A nanobody against a bacterial acyltransferase

The surface this nanobody covers lies toward the C-terminal end of a bacterial acyltransferase. It is made of short strands and loops, rich in proline and dotted with charged side chains. All structures and outcomes here are computed: effects on binding are read from predicted complexes, and nothing has been measured.

Target sequence: MSFAKGIDIRSPHLVEIGHHVSFGKNFTCEVDVRIGNHVLVSSNVSFIGKDHPFEDPSTTVYEAARLDNSFVEVGSDVLIGFGSIIVGSVRVGDGCIIGAGSVVVQDLPPYTVCAGVPAKPIRPRYRHSSEGELQPESPPERVD

Starting nanobody: EVQLVESGGGLVQAGGSLRLSCVASGIDISKNYMAWYRQPPGNERDWVATISPRGIQLADSVKGRFTVSRDNAKNTLYLQMNSLEPEDTATYYCWDANNGIWGQGTLVTVSS

This is the structural model for those sequences.
């Protein structure tokens, strides 16, 4: 029996998940995590820590020590789109919408549609009412 | 009633500076995610900056030229705009992400 070399599986020290949280297929989490309420995590989403340091010319990437654990905090009323990756320590604000295939490496603001590699704000989740557009609804209150 | 009122827009030559203000009433903005957006003539609103108790984020197009700050005693959000370029011409809006409230906007025109 043999194991693939270079696999570093970490158990998170903190996992706090609220109510009405759904996970799609192939969810992986290698970091400490807190998730609020009413959160949809689509399929193929990963929460990963920072990898090995690579700026020291006296060692190889393979032989460098892993960095410290990361912590991901996700608010309430969040959608994390299919195939997205959250990297390192970040906070995803309440009501945030993360588009499919995004790579999240910085904190994301609440009630905002964010996407990309790296993920960035695109627009407010609820559109501004102007020139006859529909008035946005206030998001429901979540999380104490 | 919650209200956001922007001011400080105007006409300025390229390379110049302006400071925009957004005065909030009916809410305490000290703990909220506040943002600046801008709408160039004939275009959609674009994200400019976000400020919260956890920090500040700026759009790549304005990094190094704009700064955002907050004066909690005056319940006021600021956008300091330096090294202005004609492409910065837009109506600038203050937005409270927590309450979903926009200001009316203040027009900034940058002439070449």
């Amino acid at each position: 029996m043999s194991f693939a070399k270079g696999i570093d599986i970490r158990s998170p020290h903190l996992v706090e998940i609220g109510h009405h949280v759904s996970f799609g297929k192939n969810f992986t989490c290698e970091v400490d995590v807190r998730i609020g309420n009413h959160v949809l995590v689509s399929s193929n989403v990963s929460f990963i820590g920072k990898d090995h340091p690579f700026e020291d010319p006296s060692t190889t990437v393979y032989e460098a020590a892993r960095l410290d654990n990361s912590f991901v905090e996700v608010g309430s009323d969040v959608l994390i789109g299919f195939g997205s990756i959250i990297v390192g320590s970040v906070r995803v604000g309440d009501g945030c919408i993360i588009g499919a295939g995004s790579v999240v490496v910085q904190d994301l603001p609440p009630y905002t549609v964010c996407a990309g590699v790296p993920a960035k704000p695109i627009r407010p989740r609820y559109r501004h009412s102007s020139e006859g557009e529909l008035q946005p609804e206030s998001p429901p209150e979540r999380v104490d | 009633e919650v209200q956001l009122v922007e001011s400080g827009g105007g006409l300025v030559q390229a390379g110049g500076s302006l400071r925009l203000s957004c005065v909030a009433s009916g809410i305490d903005i000290s703990k909220n995610y506040m943002a600046w957006y801008r709408q160039p003539p004939g275009n959609e609103r674009d994200w400019v900056a976000t400020i919260s108790p956890r920090g500040i984020q700026l759009a790549d197009s304005v990094k190094g030229r704009f700064t955002v700050s907050r004066d909690n005693a005056k319940n006021t959000l600021y956008l300091q705009m330096n090294s202005l370029e004609p492409e910065d011409t837009a109506t600038y809006y203050c937005w409270d992400a927590n309450n979903g409230i926009w200001g009316q906007g203040t027009l900034v025109t940058v002439s070449s």

Residues are numbered sequentially along each chain, without an antibody numbering scheme. Every edit is in the binder, and each design is made from and compared with the best design so far, initially the starting nanobody.

Design 1. Do you think N98→T leaves the target bound more firmly in the prediction? Result: No, less firmly. The binder's N98, in CDR3, only grazes target P110, yet with threonine there the complex has no reliable predicted arrangement. So faint a contact does not explain the loss. The edit is set aside.

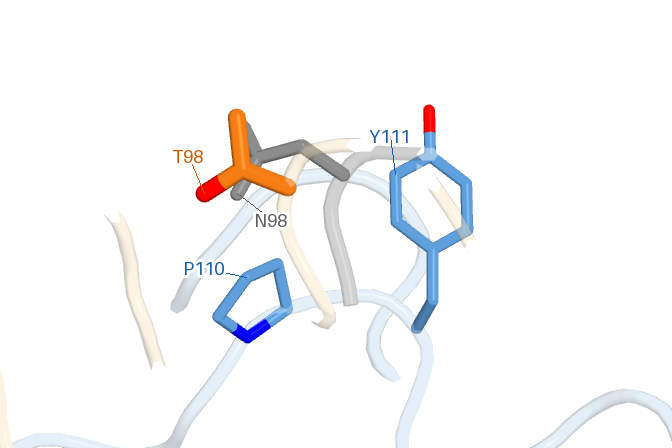
N98→T near target P110 and Y111, with the old side chain gray, the new one orange and target residues blue. These views use one predicted model apiece and draw its polar contacts as dashes; the discussion ignores those that don't recur across predictions.

Design 2. Going by the prediction, would you keep Y33→L + R54→F + W95→I or drop it? Result: Drop it; predicted binding suffers badly. The binder's Y33 (CDR1) rests on target P109 and P110, its W95 (CDR3) rests on target P124, and its R54 (CDR2) forms a salt bridge with target D107. The edits remove two aromatic rings and that positive charge, and no convincing complex emerges. The blame cannot be divided among them.

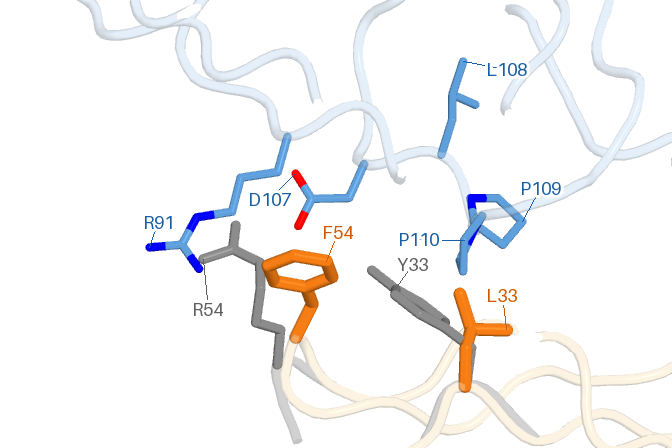
R54→F and Y33→L, laid onto the earlier pose, with target R91, D107, P109 and P110.

Design 3. Assume Y33→R + T50→D + Q57→E are introduced. Is binding predicted to drop? Result: Yes, and steeply. The binder's placement becomes uncertain. Two charges replace binder Y33 and T50 (CDR2), which lie against or just beside nonpolar target P109. A third replaces binder Q57 (CDR2), which hydrogen-bonds to the backbone of target D107. Burying charge against proline, or bringing one acid near another, could each be costly. None of the edits is kept.

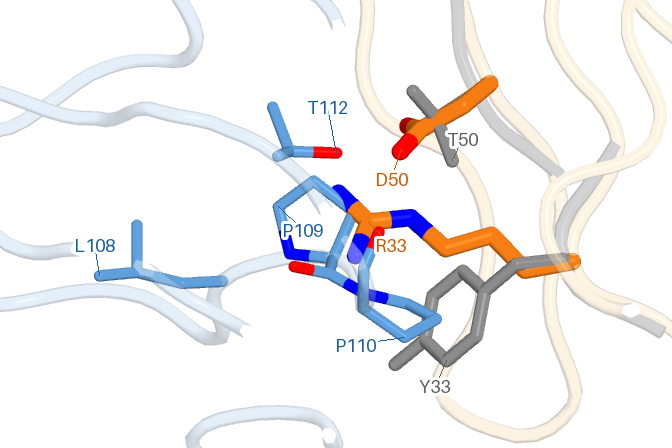
Y33→R and T50→D, laid onto the earlier pose, with target L108, P109, P110 and T112.

Design 4. Will R54→P let the binder engage the target more strongly in the model? Result: No, far less strongly, so the arginine stays. Binder R54 lies against target R91 and D107, repelled by the first but paired with the second. With proline, no dependable binding position is found. The lost salt bridge is a likely cause, although proline also restricts the backbone and may distort CDR2.

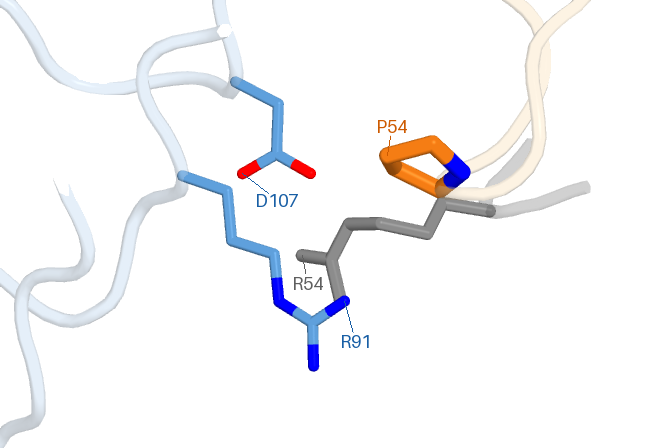
R54→P, laid onto the earlier pose, with target R91 and D107.

Design 5. Is the target predicted to be bound less tightly after Y33→G + W95→Y + A97→S? Result: Yes, much less tightly. Glycine strips away the side chain covering target P109 and P110, tyrosine offers target P124 a smaller ring, and serine adds a hydroxyl where binder A97 (CDR3) meets target P110. The complex no longer settles into a credible arrangement. Lost nonpolar surface is a plausible reason, though no edit is isolated. All three are discarded.

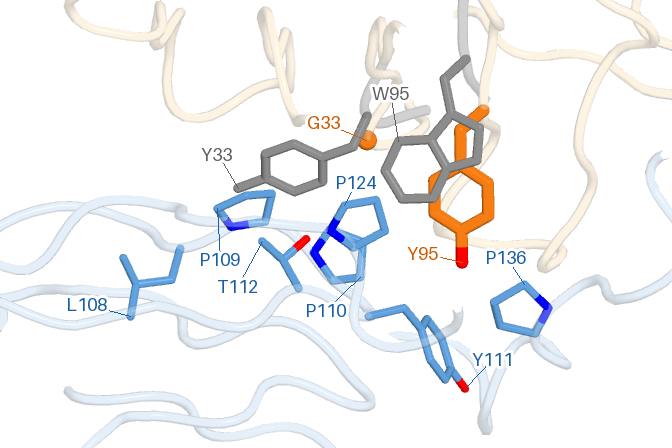
W95→Y and Y33→G with target P109, P110 and P124 among the surrounding residues.

Design 6. Would Y33→I + Q57→H + N98→Y likely compromise the binder's predicted hold? Result: Yes, severely. Isoleucine is nonpolar but lacks the flat face that binder Y33 lays on the target's prolines. Histidine may not reproduce the hydrogen bond from binder Q57 to the target's D107 backbone, and tyrosine adds bulk near target P110. With no trustworthy model of the complex, these remain guesses. The starting nanobody stays in place.

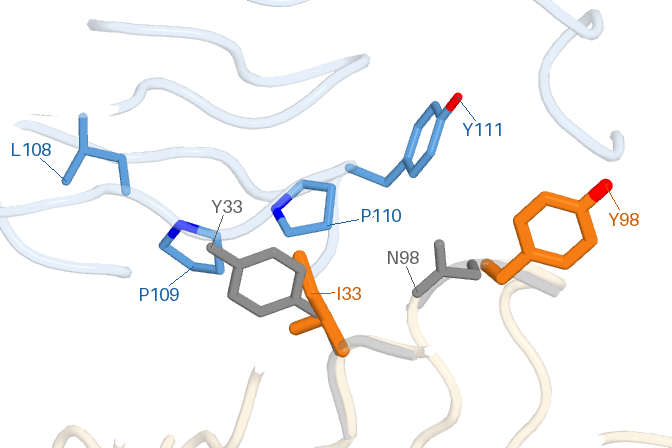
Y33→I and N98→Y, laid onto the earlier pose, with target L108, P109, P110 and Y111.

Design 7. What is your view: does R54→G + A97→S + N98→L give firmer predicted binding? Result: No, it is less firm, and the design is dropped. Glycine cannot pair with target D107, and both CDR3 edits alter side chains next to target P110. How the binder sits is left unresolved. Positions 54 and 98 have each given a loss when edited alone, so either could contribute here.

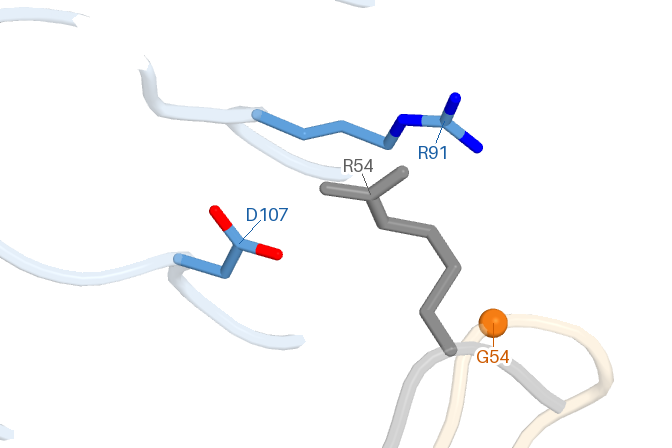
R54→G with target R91 and D107.

Design 8. On predicted binding, would you keep Y33→W or drop it? Result: Keep it; predicted binding improves greatly. Tyrosine covers target P109 and P110, whereas tryptophan keeps both and also reaches target D107 and L108. Proline rings stack well on aromatic faces, and the broader indole probably suits this stretch because it spans more of it. As the only edit, it earns the credit, and this becomes the best design so far.

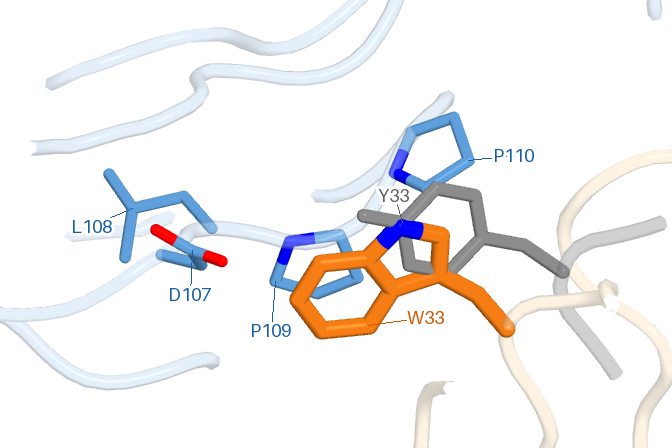
Y33→W with target D107, L108, P109 and P110.

Design 9. Suppose R54→N + A97→F + G100→N are made. Is binding predicted to fall? Result: Yes, sharply. Even with binder W33 present, no reliable complex is predicted. Asparagine at 54 is shorter and uncharged, so it cannot keep the salt bridge to target D107. Phenylalanine may crowd target P110, while binder G100 (CDR3) has only a glancing contact with target Q135 to lose. The effects are inseparable, and none of the edits carries forward.

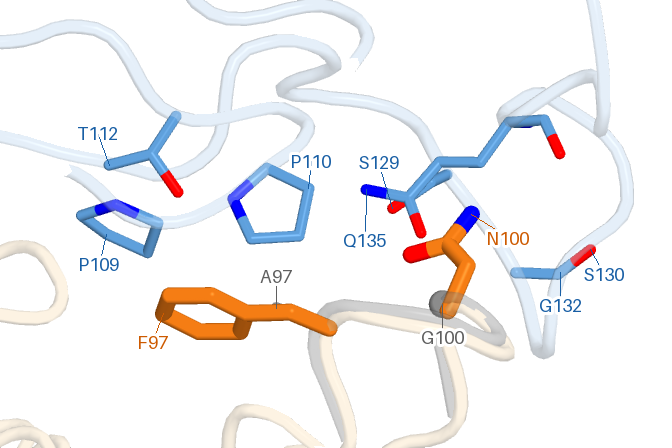
A97→F and G100→N, laid onto the earlier pose, with target P109, P110, T112 and Q135.

Design 10. Is A97→L + N98→G + G100→H expected to make the binder engage more strongly? Result: No, about as strongly. Leucine adds target P109 to alanine's contact with P110, and histidine lies against target Y111, E137, S138 and P139. Glycine at 98 gives up light touches on target P110 and E137. Gains and losses may cancel, or the new contacts may be worth little. The design with Y33→W alone remains the best so far.

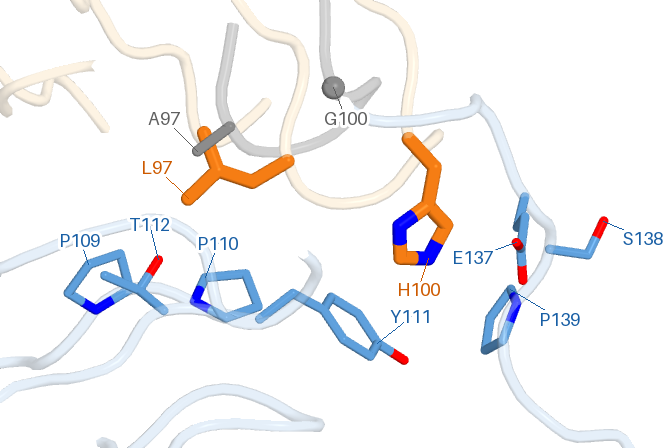
G100→H and A97→L with target P109, P110, Y111, E137, S138 and P139.

Design 11. Will the target be bound less tightly in the model after W33→V? Result: Yes, far less tightly. Binder W33 stretches across target D107 to P110, and with short, branched valine the binder finds no clear seat. This single edit suggests that being nonpolar is not enough here, and that the side chain needs breadth and reach. Tryptophan stays.

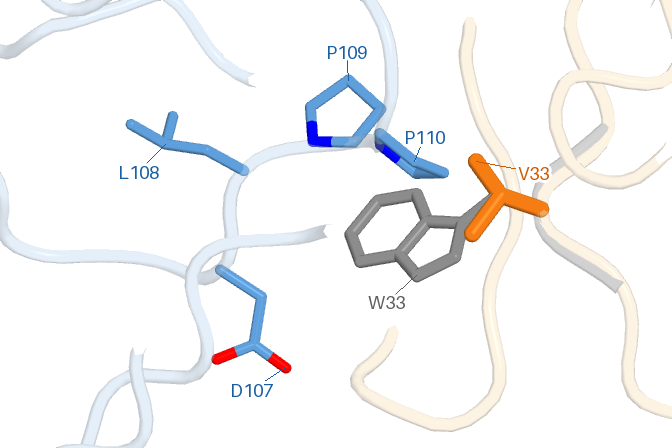
W33→V, laid onto the earlier pose, with target D107, L108, P109 and P110.

Design 12. Would G100→D be expected to weaken the binder's hold? Result: Yes, the predicted hold loosens. Glycine brushes target Q135, and aspartate makes no lasting contact with the target. That small difference hardly explains the outcome. The target's nearby tail carries acids such as E137, so an unpaired negative charge may be unwelcome. The edit is not kept.

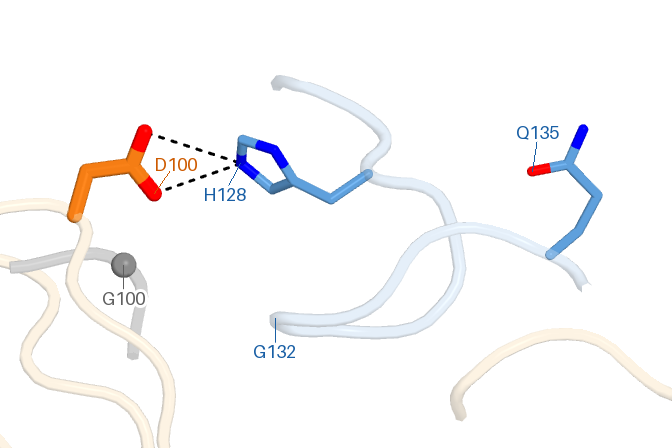
G100→D with target H128, G132 and Q135.

Design 13. Would you say W33→F + Q57→Y + N98→K leaves the target bound more firmly in the prediction? Result: No, much less firmly. Phenylalanine is aromatic but smaller than the indole covering target D107 to P110. Tyrosine replaces a glutamine that touches target Q106 and hydrogen-bonds to the D107 backbone, and lysine brings charge near target P110. The predicted arrangement is too uncertain to show which matters most. All three edits are abandoned.

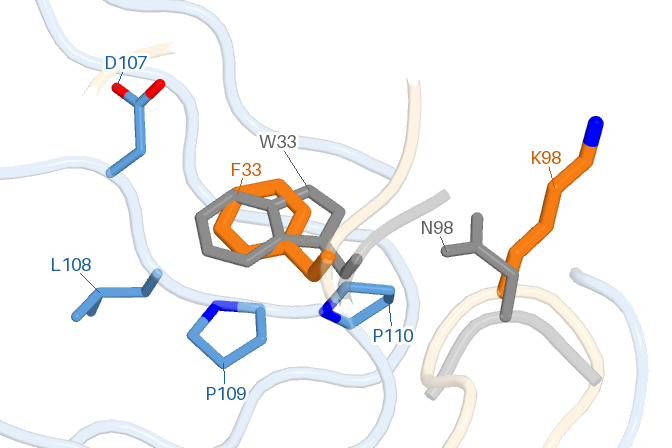
W33→F and N98→K with target D107, L108, P109 and P110.

Design 14. Judging by the model, would you keep P53→E + G55→T + G100→R or drop it? Result: Keep it; predicted binding improves. In CDR2, binder T55 meets target Q106 where glycine had no steady contact, while position 53 has none before or after. Binder R100 lies against target Y111 and Y126, plausibly because arginine's long chain and flat charged tip suit aromatic rings. The binder shifts: its Q57 gains a hydrogen bond to target Q106, and its R54 stops packing against target D107 but keeps the salt bridge. No single edit can claim the gain, and all three enter the best design so far.

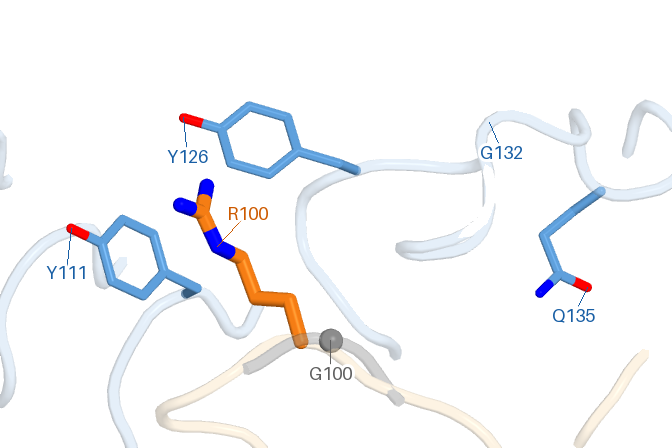
G100→R with target Y111, Y126, G132 and Q135.

Design 15. Assume W33→Y + A97→L + R100→N are introduced. Is binding predicted to drop? Result: Yes, by a wide margin. Tyrosine retains target P109 and P110 but gives up D107 and L108, and asparagine trades the two target tyrosines for Q135. Leucine again adds target P109. The binder moves, its T50 meeting target P109 and its T55 meeting D107, while its framework W47 leaves target K120. The losses at 33 and 100 are the likelier causes, given that leucine was tolerated in design 10. The variant is dropped.

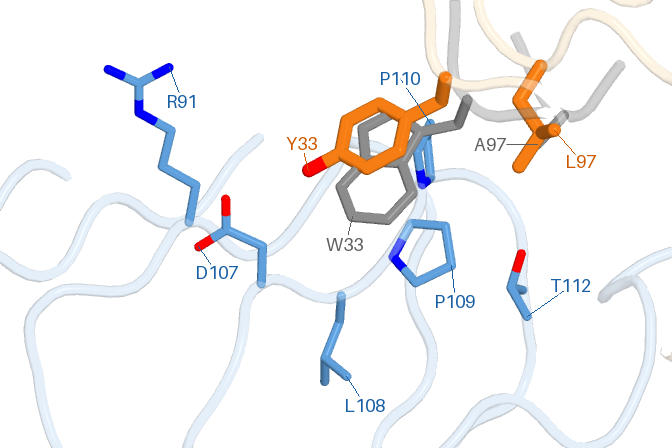
W33→Y and A97→L with target D107, L108, P109 and P110.

Design 16. Will A97→S strengthen the binder's modelled engagement? Result: No, it stays about the same. Serine touches target P110 just as alanine does, although the binder's position shifts. This spot seems to accept a small polar group, which suggests that the other edits drove the losses in designs 5 and 7. With nothing gained, alanine stays.

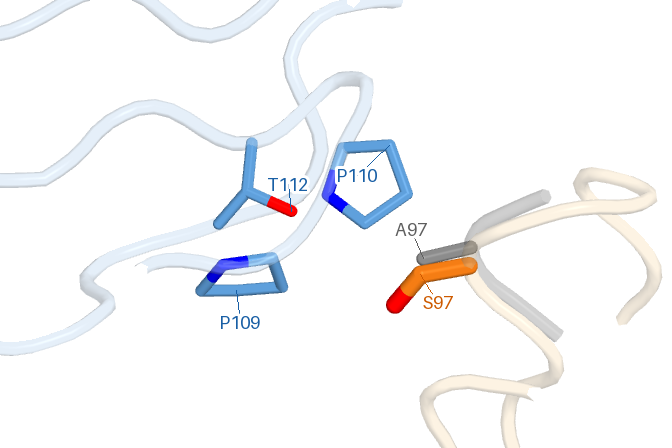
A97→S with target P109, P110 and T112.

Design 17. Is the target expected to be bound less tightly after W33→N + W95→F + R100→D? Result: Yes, considerably less tightly. Both tryptophans shrink, one over target D107 to P110 and the other on target P124, and an acid replaces the arginine lying on target Y111 and Y126. No well-defined complex results. This agrees with the earlier single edits at 33 and 100, but leaves the effect of phenylalanine at 95 unknown. Nothing is carried forward.

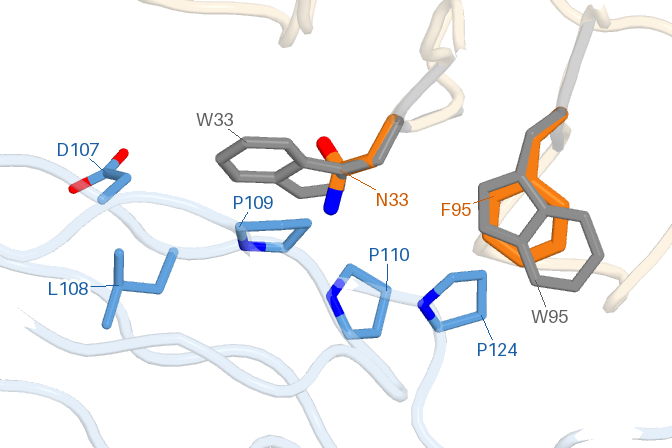
W33→N and W95→F, laid onto the earlier pose, with target D107 to P110 and P124.

Design 18. Would T50→Y + R54→D + N99→L likely compromise the predicted hold? Result: Yes, it weakens. Where threonine only skims target P121, tyrosine rests on P109 and P121 and hydrogen-bonds to target T112. Aspartate at 54, however, turns the salt bridge with target D107 into a meeting of like charges. Position 99 (CDR3) has no steady contact either way. The binder shifts, and its Q57 loses the hydrogen bond to target Q106. The charge reversal probably outweighs the tyrosine's contacts, though neither is tested alone. The edits are not adopted.

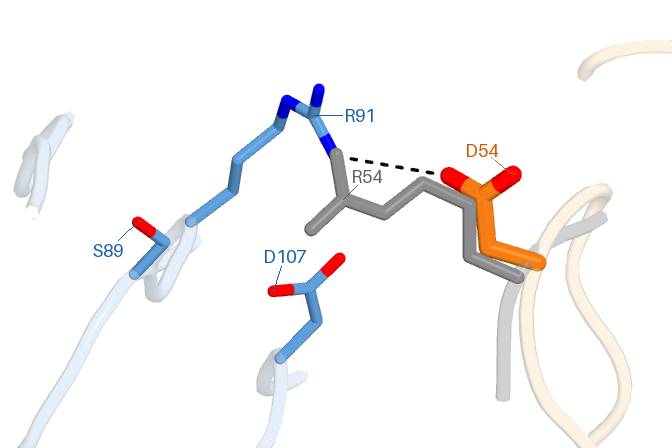
R54→D with target S89, R91 and D107.

The best design overall is design 14, which carries Y33→W + P53→E + G55→T + G100→R. Its interface is predicted with confidence, and its predicted binding is far better than the starting nanobody's.

Final nanobody: EVQLVESGGGLVQAGGSLRLSCVASGIDISKNWMAWYRQPPGNERDWVATISERTIQLADSVKGRFTVSRDNAKNTLYLQMNSLEPEDTATYYCWDANNRIWGQGTLVTVSS

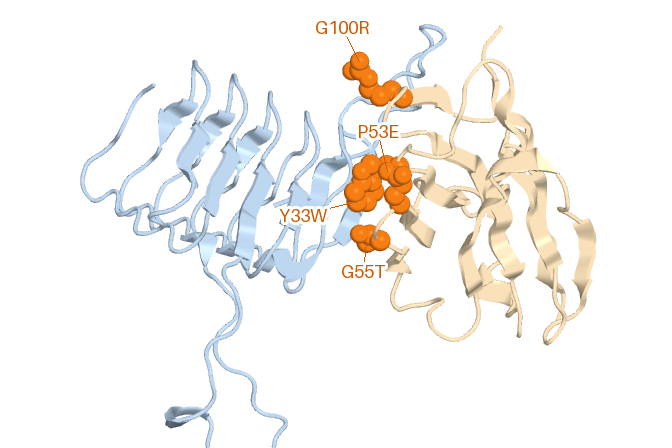
The whole final complex, with the target pale blue, the binder pale orange and side chains that differ from the start shown as orange spheres.

For this target, the predictions favor broad aromatic faces on its prolines. The clearest case is tryptophan at binder position 33, spanning target D107 to P110. Binder W95 and framework Y37 and W102 gather on target P124, while framework W47 covers target K120 and P121. The framework is never edited and W95 never alone, so their importance is inferred from contacts.

Around these rings, the predictions favor matched polar partners: binder R54 with target D107, despite target R91 nearby, binder D60 with target K120, and binder Q57 with target Q106. Binder T55 on target Q106 and binder R100 on target Y111 and Y126 are favored as part of a set with E53. Position 97 accepts alanine or serine, and leucine in at least one combination.

The predictions argue against a smaller side chain at 33, against giving up the arginine at 54, and against threonine at 98 or aspartate at 100. They also show that extra contacts alone do not ensure better computed binding.